The site on this target, a site-specific integrase from Bacillota, posed a problem of mixed chemistry. Its helices exposed leucine, valine, methionine and alanine, which favor close nonpolar packing, but among them stood lysine, arginine, glutamate and histidine, which are costly to bury without a polar partner. A binder had to cover the first kind of surface while accommodating the second. Nothing here was measured: every structure and every effect on binding is a computed prediction.

Target sequence: LNQLSPSMIDKAFQEMLDKGLKPGTVAGAKRVLSVALNHARKYRYMESNPARDTLTKLGKADKTPDPYTPVQMADLLKRVAGTEWEMPVMLGGLYGMRRSEILGLRWRNVDLEKGTFDVVEQLPFHVPPKTTVIEEMAPPKSNGRTLPITELARPFFEKQMTFLAAQKEAAKNAGKPYYDNDLVVCKPSGAPQAATWISSGFGKLLESLDMPHIRFHDLRHTAATNMHQLTGDFYTVGEVLGHTLAGIGASLGMSMNFEAVTARYVDVRLERKKEVLDAYHAAIHPQPKQPEQQKPGRQRASREKQKRSAEMGR

Starting binder, a 64-residue minibinder with three helices: MNYEKYNEVLDKLEESGHDKMKGILEDAGIFLEEYSKEVGLTDEQFNATLEMMILVFEYFLEEQ

This is the structural model for those sequences.
Amino acid sequence: LNQLSPSMIDKAFQEMLDKGLKPGTVAGAKRVLSVALNHARKYRYMESNPARDTLTKLGKADKTPDPYTPVQMADLLKRVAGTEWEMPVMLGGLYGMRRSEILGLRWRNVDLEKGTFDVVEQLPFHVPPKTTVIEEMAPPKSNGRTLPITELARPFFEKQMTFLAAQKEAAKNAGKPYYDNDLVVCKPSGAPQAATWISSGFGKLLESLDMPHIRFHDLRHTAATNMHQLTGDFYTVGEVLGHTLAGIGASLGMSMNFEAVTARYVDVRLERKKEVLDAYHAAIHPQPKQPEQQKPGRQRASREKQKRSAEMGR
Amino acid sequence: MNYEKYNEVLDKLEESGHDKMKGILEDAGIFLEEYSKEVGLTDEQFNATLEMMILVFEYFLEEQ
């Protein structure tokens, strides 16, 4: 009763044909509408808790936590600096990468000279706990994506290389084997990191830091929400996140009618992704009050005046 | 673009207590604007999609 049905779309389709619109135009409209409605439903469902939308919030404050603000993300990144958590938290919270994509990212797909990295692999489902060598990576759930390495993110990649080199040296000095799987995020031995380390360990990490509880996957929601609030560019944010809804328009031929798959088109999309990411990453800046910085949104006052459940240093 | 009927449907959804559907229509409209801007929909493509969106939600209201 409170849902859209296929018959409503069919009636609208027929009515538009009856008014004389061209069949191709109406078919195209249906395809774009289907993408828009699927996006709206998934976005509403993903961002809303049924008990938490504006009508029925509160009373269950610790049940479905709010996403972290840029200030809270800056605090978290500062607190995990130099630890095993630094790189996974950065990739999840600044780029919105899925856990399996983070654990499957390899240095061969990171190009610091060009300033990009490719999310084209993920750690296979259910890697056994004692796996030391990865034989075959899984493809991502969506088509792969190329992401820019922002000014904020670049030192994280560089520090991770140094961090991993130190771990390799420590293993050698301790007489322990090191397994070089080319992974950006891995165990101290170089072996693939367990998914349970992230999912179980992240909550404990936040507790030890006395920071509000979120699941690791909620870092992706944090990135999505902050990029949306700062830019309003839903399509490009979807491209950054590898959202299936953002890719559906391309598969329906709307964006493929012109310039699709050309080198120029690819460069334009990378530049747009960089603009969205730069806006978010600039807001992560360690210093929370820059008089000359303006956020696009207007609804952030409560964030700044609330408790500082991990407010970045000041 | 003329959003007059789109806004009328939003108002009717609100007045009849269909807050979830109002939110879905709002998000779909925002998506359509951003999508059109990014991929360069022609006016014909944009207007047809908006019209279909309006009609679908009008049928939803009629069935309530």

At each step, a script made one or two replacements in the best design so far, called the parent, and the variant was compared with that parent.

## Step 1: E26L

Glu26, in binder helix 2, formed a salt bridge with target Arg44. With leucine in its place, predicted affinity was essentially unchanged, and the parent was kept. The binder shifted on the target, and Leu26 found no stable partner. The salt bridge apparently contributed little, or the shift compensated for its loss.

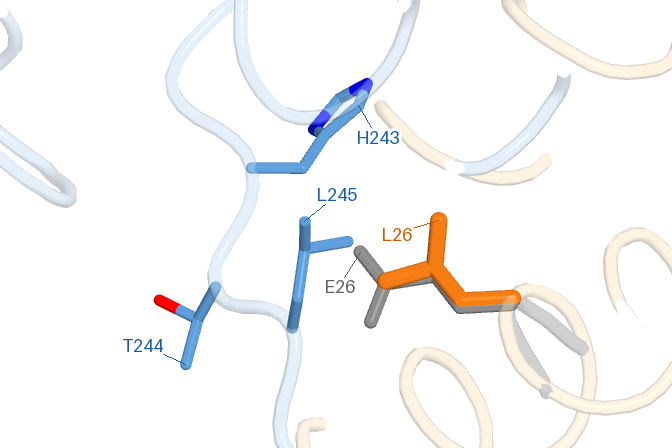
E26L near target His243, Thr244 and Leu245, with the old binder overlaid on the new pose; the old side chain is gray, the new one orange and target residues blue. Here and below, any dashes link polar atoms that lie close in one sampled model; a bond that most other predictions lack is treated as absent in the text.

## Step 2: G23F and T49S

The backbone of Gly23, in binder helix 2, made a hydrogen bond to target Arg44, while Thr49 in helix 3 lay against target Ala29, Val32 and Leu33. The pair of replacements was predicted to improve binding, and this variant became the parent.

The binder settled in a different position. Phe23 rested against target Arg264, and Ser49 kept Ala29 and Val32 but left Leu33. Binder Glu38 gained target Arg220 and Ala224, and binder Ile24 gained target Ala40. Binder Asp27 lost target Ala40 and its salt bridge to Arg44, and binder Ala28 lost target Ala36. An aromatic ring can lie favorably along an arginine, and the smaller serine may have let helix 3 sit closer, but the two contributions could not be separated.

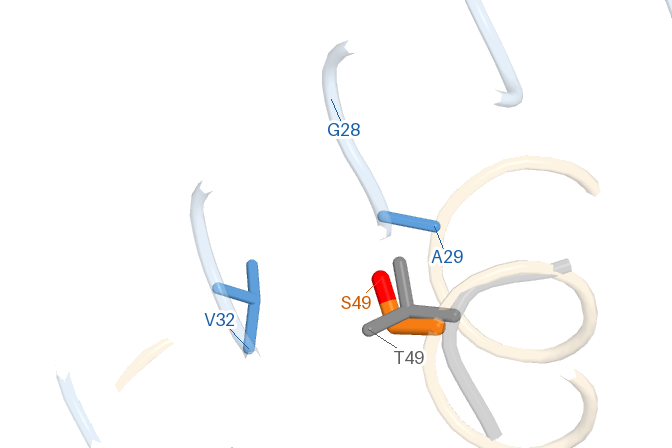
T49S with target Gly28, Ala29 and Val32, the old binder superimposed on the new pose.

## Step 3: M53W

Met53, in binder helix 3, only grazed target Val32 and Leu33. Tryptophan here was computed to be strongly unfavorable and was discarded. It made fuller contact with both residues, while binder Glu38 lost target Ala224. These small changes did not explain so large a penalty, although a rigid indole may have been hard to fit where flexible methionine had sat.

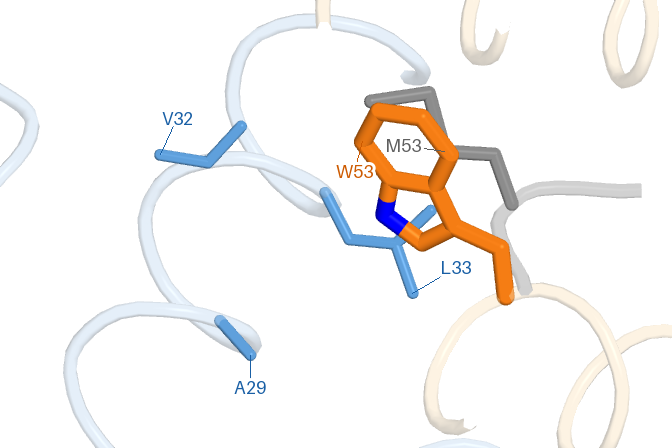
M53W beside target Ala29, Val32 and Leu33.

## Step 4: S49M

Binder Ser49 sat against target Ala29 and Val32. On replacement with methionine the modelled interaction got weaker, so serine stayed. Met49 touched target Thr25, Gly28 and Ala29 and no longer met Val32. Elsewhere, binder Phe31, Ala48 and Met53 gained contacts, but binder Glu38 lost target Arg220 and Ala224, and binder Met52 lost target Lys30. Glycine and alanine allow a neighboring helix to approach closely, and a long side chain probably interfered with that approach.

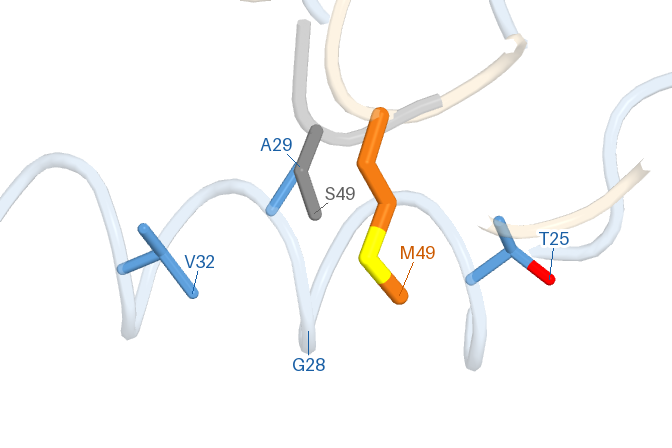
S49M with target Thr25, Gly28, Ala29 and Val32.

## Step 5: F23L and F60L

Binder Phe23 lay on target Arg264, and Phe60, near the end of helix 3, covered target Asn2, Gln3, Leu4 and Met8. Predicted affinity was lower with the two leucines, and neither was retained. Leu23 had no lasting contact, and Leu60 reached only Leu4 and Met8. The binder also moved, and its Glu38 lost target Ala224 and Arg220, salt bridge included. Leucine preserved nonpolar character but seemingly lacked the reach and flat face of a ring at one or both positions.

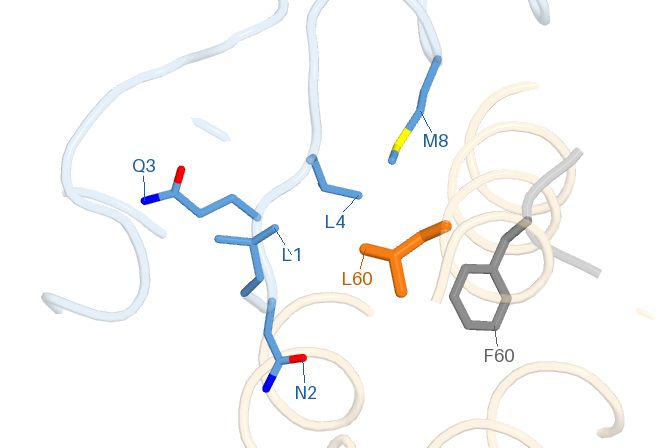
F60L next to target Leu1, Asn2, Gln3, Leu4 and Met8.

## Step 6: N7H

Asn7, in binder helix 1, donated a hydrogen bond to the backbone of Gly253 in a target loop. The histidine variant was neither superior nor inferior by the score, and the parent stood. His7 made no persistent contact, the pose changed, and binder Glu38 again lost target Ala224 and its salt bridge to Arg220. This suggested that neither the hydrogen bond nor that salt bridge was indispensable.

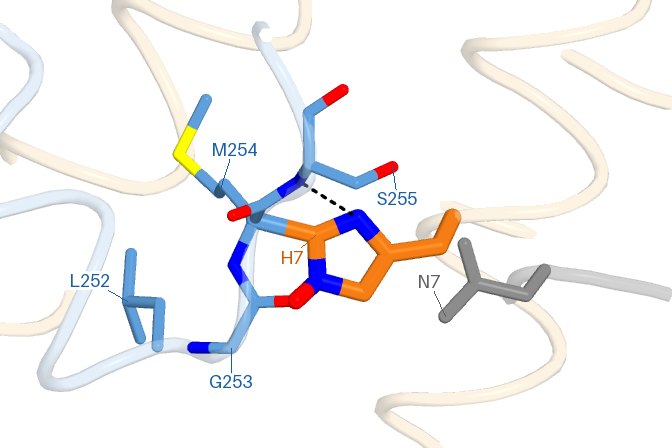
N7H alongside target Leu252, Gly253, Met254 and Ser255.

## Step 7: Y3L

Tyr3, also in binder helix 1, contacted target Ser251 and Leu252 and was hydrogen-bonded to the Ser251 backbone. Leucine was predicted to leave binding about the same and was not adopted. Leu3 kept only Leu252, while binder Val56 gained target Leu33. Nonpolar contact may have been sufficient here, since an exposed hydrogen bond competes with water and often yields little.

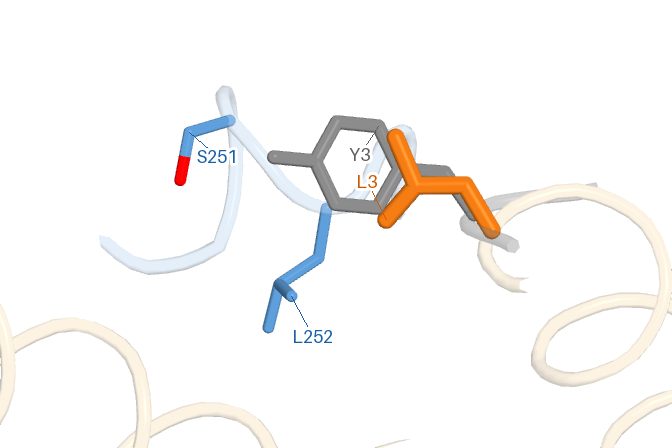
Y3L with target Ser251 and Leu252.

## Step 8: L10I and E34W

Leu10 in binder helix 1 brushed target Met254, and Glu34 in helix 2 lay against target His243 and formed a hydrogen bond with it. Together the replacements were computed to be neutral, leaving the parent in place.

Ile10 had no regular partner, but Trp34 reached a largely nonpolar patch of target Ala224, His228, Phe234, Val237 and Ile248. Binder Tyr3 also gained target Met254, and binder Asn7 gained target Ser255, including a hydrogen bond to its backbone. The added packing may have been offset by the loss of the His243 bond or by the change at position 10.

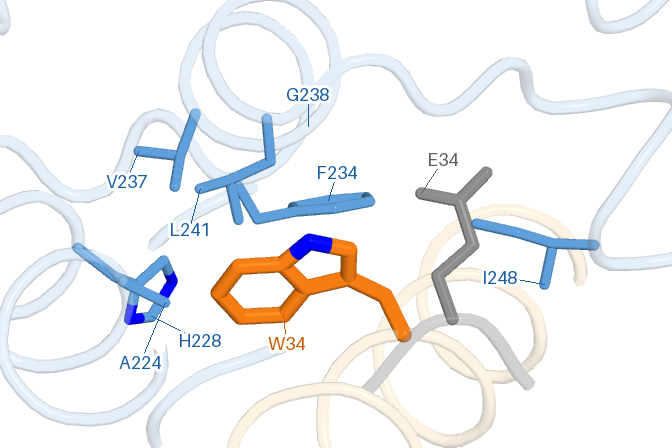
E34W among target Ala224, His228, Phe234, Val237, Gly238, Leu241 and Ile248.

## Step 9: D27V and E38T

Both positions lay in binder helix 2. Asp27 formed a salt bridge with target Arg264. Glu38 contacted target Arg220, Ala224 and Leu241, with a salt bridge to Arg220, a hydrogen bond to His243 and a backbone hydrogen bond to His221. This variant was inferior by the score and was set aside.

Val27 made only marginal contact with target His39, and Thr38 held no partner. Removing two carboxylates from a surface rich in arginine and histidine was the likely cause, though the share of each was unknown. Both new residues were also β-branched, which tends to destabilize a helix.

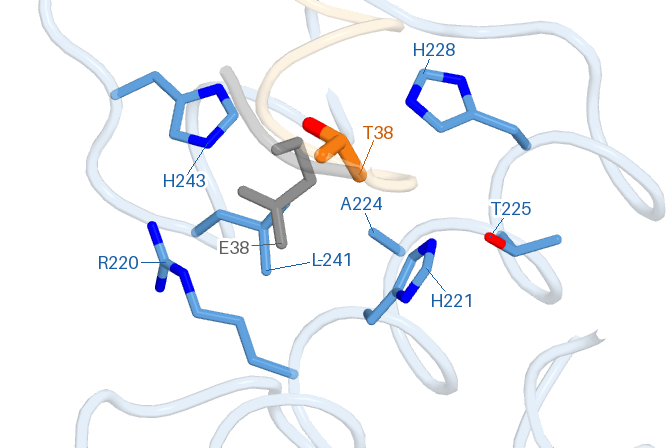
E38T near target Arg220, His221, Ala224, Thr225, His228, Leu241 and His243.

## Step 10: L55F and F57D

In binder helix 3, Leu55 rested on target Ala12, Glu15 and Met16, and Phe57 on target Leu4. These replacements were predicted to impair binding severely and were dropped. The variant could not be placed reliably on the target, so its contacts could not be read. Aspartate may have brought an unpaired charge into a nonpolar environment, and phenylalanine may have crowded the target helix. Either could have sufficed.

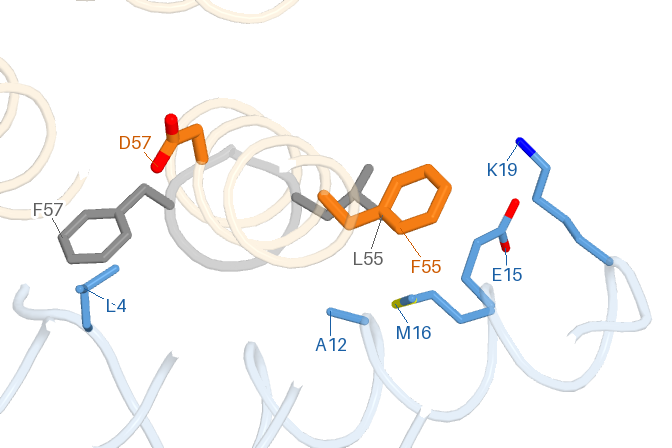
L55F and F57D with target Leu4, Ala12, Glu15, Met16 and Lys19.

## Step 11: A48K and E63R

Ala48, in binder helix 3, lightly touched target Met16, Leu21, Thr25 and Ala29. Glu63, at the end of that helix, contacted target Met8 and formed a salt bridge with Lys11. The modelled interaction got much weaker, and the parent was retained. No trustworthy binding geometry emerged. Plausibly, lysine was too long and charged for the space around Ala48, or arginine turned the attraction to target Lys11 into repulsion.

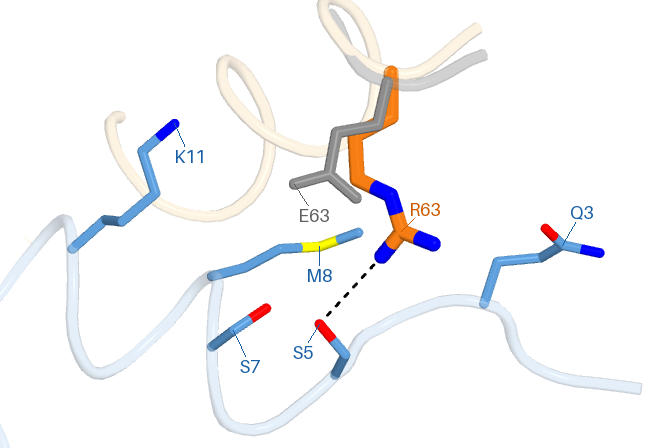
E63R near target Gln3, Ser5, Ser7, Met8 and Lys11.

## Step 12: M52F

Met52, in the middle of binder helix 3, was enclosed by target Ala12, Phe13, Met16, Ala29, Lys30 and Leu33. Phenylalanine was computed to be unfavorable and was not carried forward. It kept all those neighbors and added target Ile9 and Val26. Binder Val56 exchanged target Met8 for Leu33, and binder Glu38 lost target Ala224. The pocket between the two target helices probably suited a flexible chain better than a rigid ring, despite the ring's wider contact.

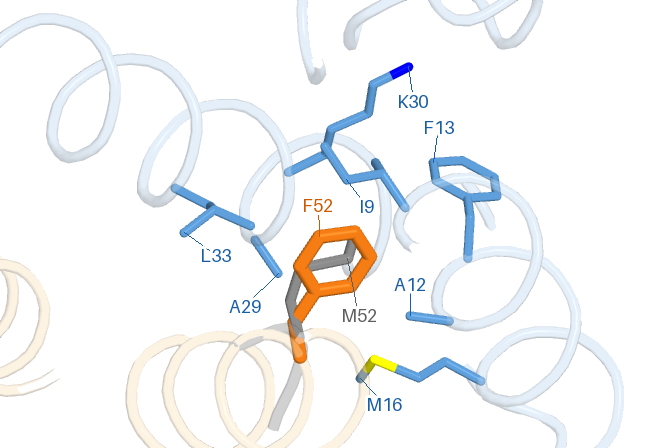
M52F surrounded by target Ile9, Ala12, Phe13, Met16, Ala29, Lys30 and Leu33.

## Step 13: D27V and S49L

Binder Asp27 was paired with target Arg264, and binder Ser49 faced target Ala29 and Val32. Predicted affinity was far lower after the double replacement, which was rejected. The position of the binder was too uncertain for contacts to be assigned. D27V had carried a smaller penalty alongside E38T, and methionine alone had been unfavorable at position 49. Crowding by leucine therefore probably contributed, perhaps compounded by the lost salt bridge.

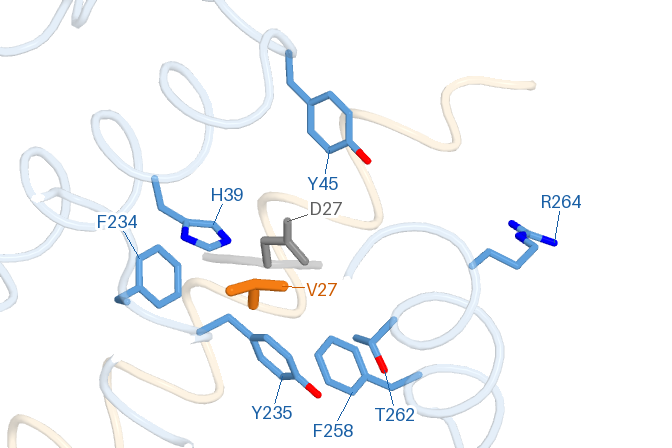
D27V near target His39, Tyr45, Phe234, Tyr235, Phe258, Thr262 and Arg264.

## Step 14: Y59H

Tyr59, in binder helix 3, lay against target Met8 and Lys11 and made a hydrogen bond to Glu15. The histidine variant was superior by the score and became the parent. His59 preserved those interactions and added target Ala12, although binder Leu55 lost target Glu15 and binder Glu38 lost target Ala224. The smaller ring may have fitted the target helix more closely while still offering a donor to the carboxylate.

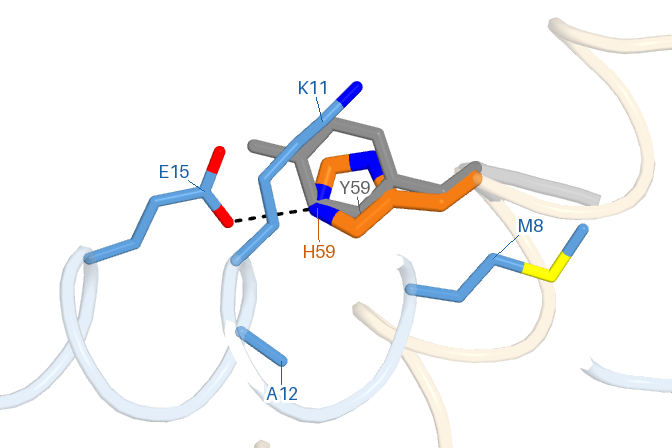
Y59H with target Met8, Lys11, Ala12 and Glu15.

## The resulting design

The best design carried G23F, T49S and Y59H. Its predicted affinity was far higher than that of the starting binder, and its interface was modelled with confidence.

Final sequence: MNYEKYNEVLDKLEESGHDKMKFILEDAGIFLEEYSKEVGLTDEQFNASLEMMILVFEHFLEEQ

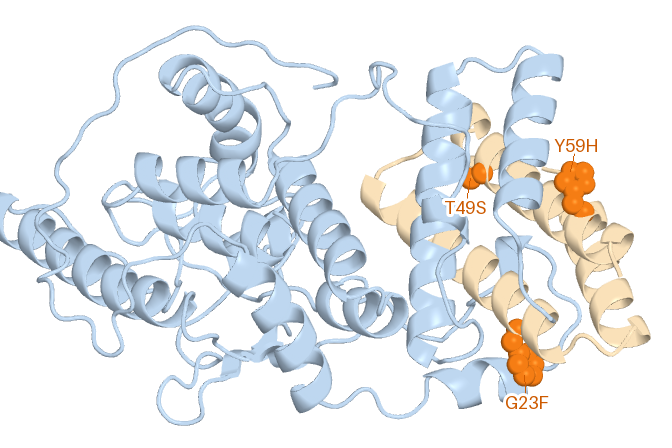
The whole final complex, with the target pale blue, the binder pale orange and side chains that differ from the start as orange spheres.

## What the predictions favored

Binder helix 3 supplied the nonpolar core, with Met52, Leu55, Val56, Phe57 and Phe60 covering the target's N-terminal region. The predictions favored flexible methionine over an aromatic ring at binder positions 52 and 53, a small residue at 49 facing target Ala29 and Val32, and histidine over tyrosine at 59 beside target Glu15.

Binder helix 2 met a more basic surface. Evidence from paired replacements favored phenylalanine at 23 against target Arg264, and acidic residues at 27 and 38 facing target Arg264, Arg220 and His243. Changes at binder positions 3, 7, 10 and 34, and at 26 in the starting design, made little computed difference.

The predictions argued against extra bulk at binder positions 49, 52 and 53. Less certainly, because the replacements were paired, they also disfavored a larger residue at 55, a smaller one at 60, a new charge at 48 or 57, and charge reversal at 63. Side chains that fitted the available space and matched its polarity fared better than those that merely touched more of the target.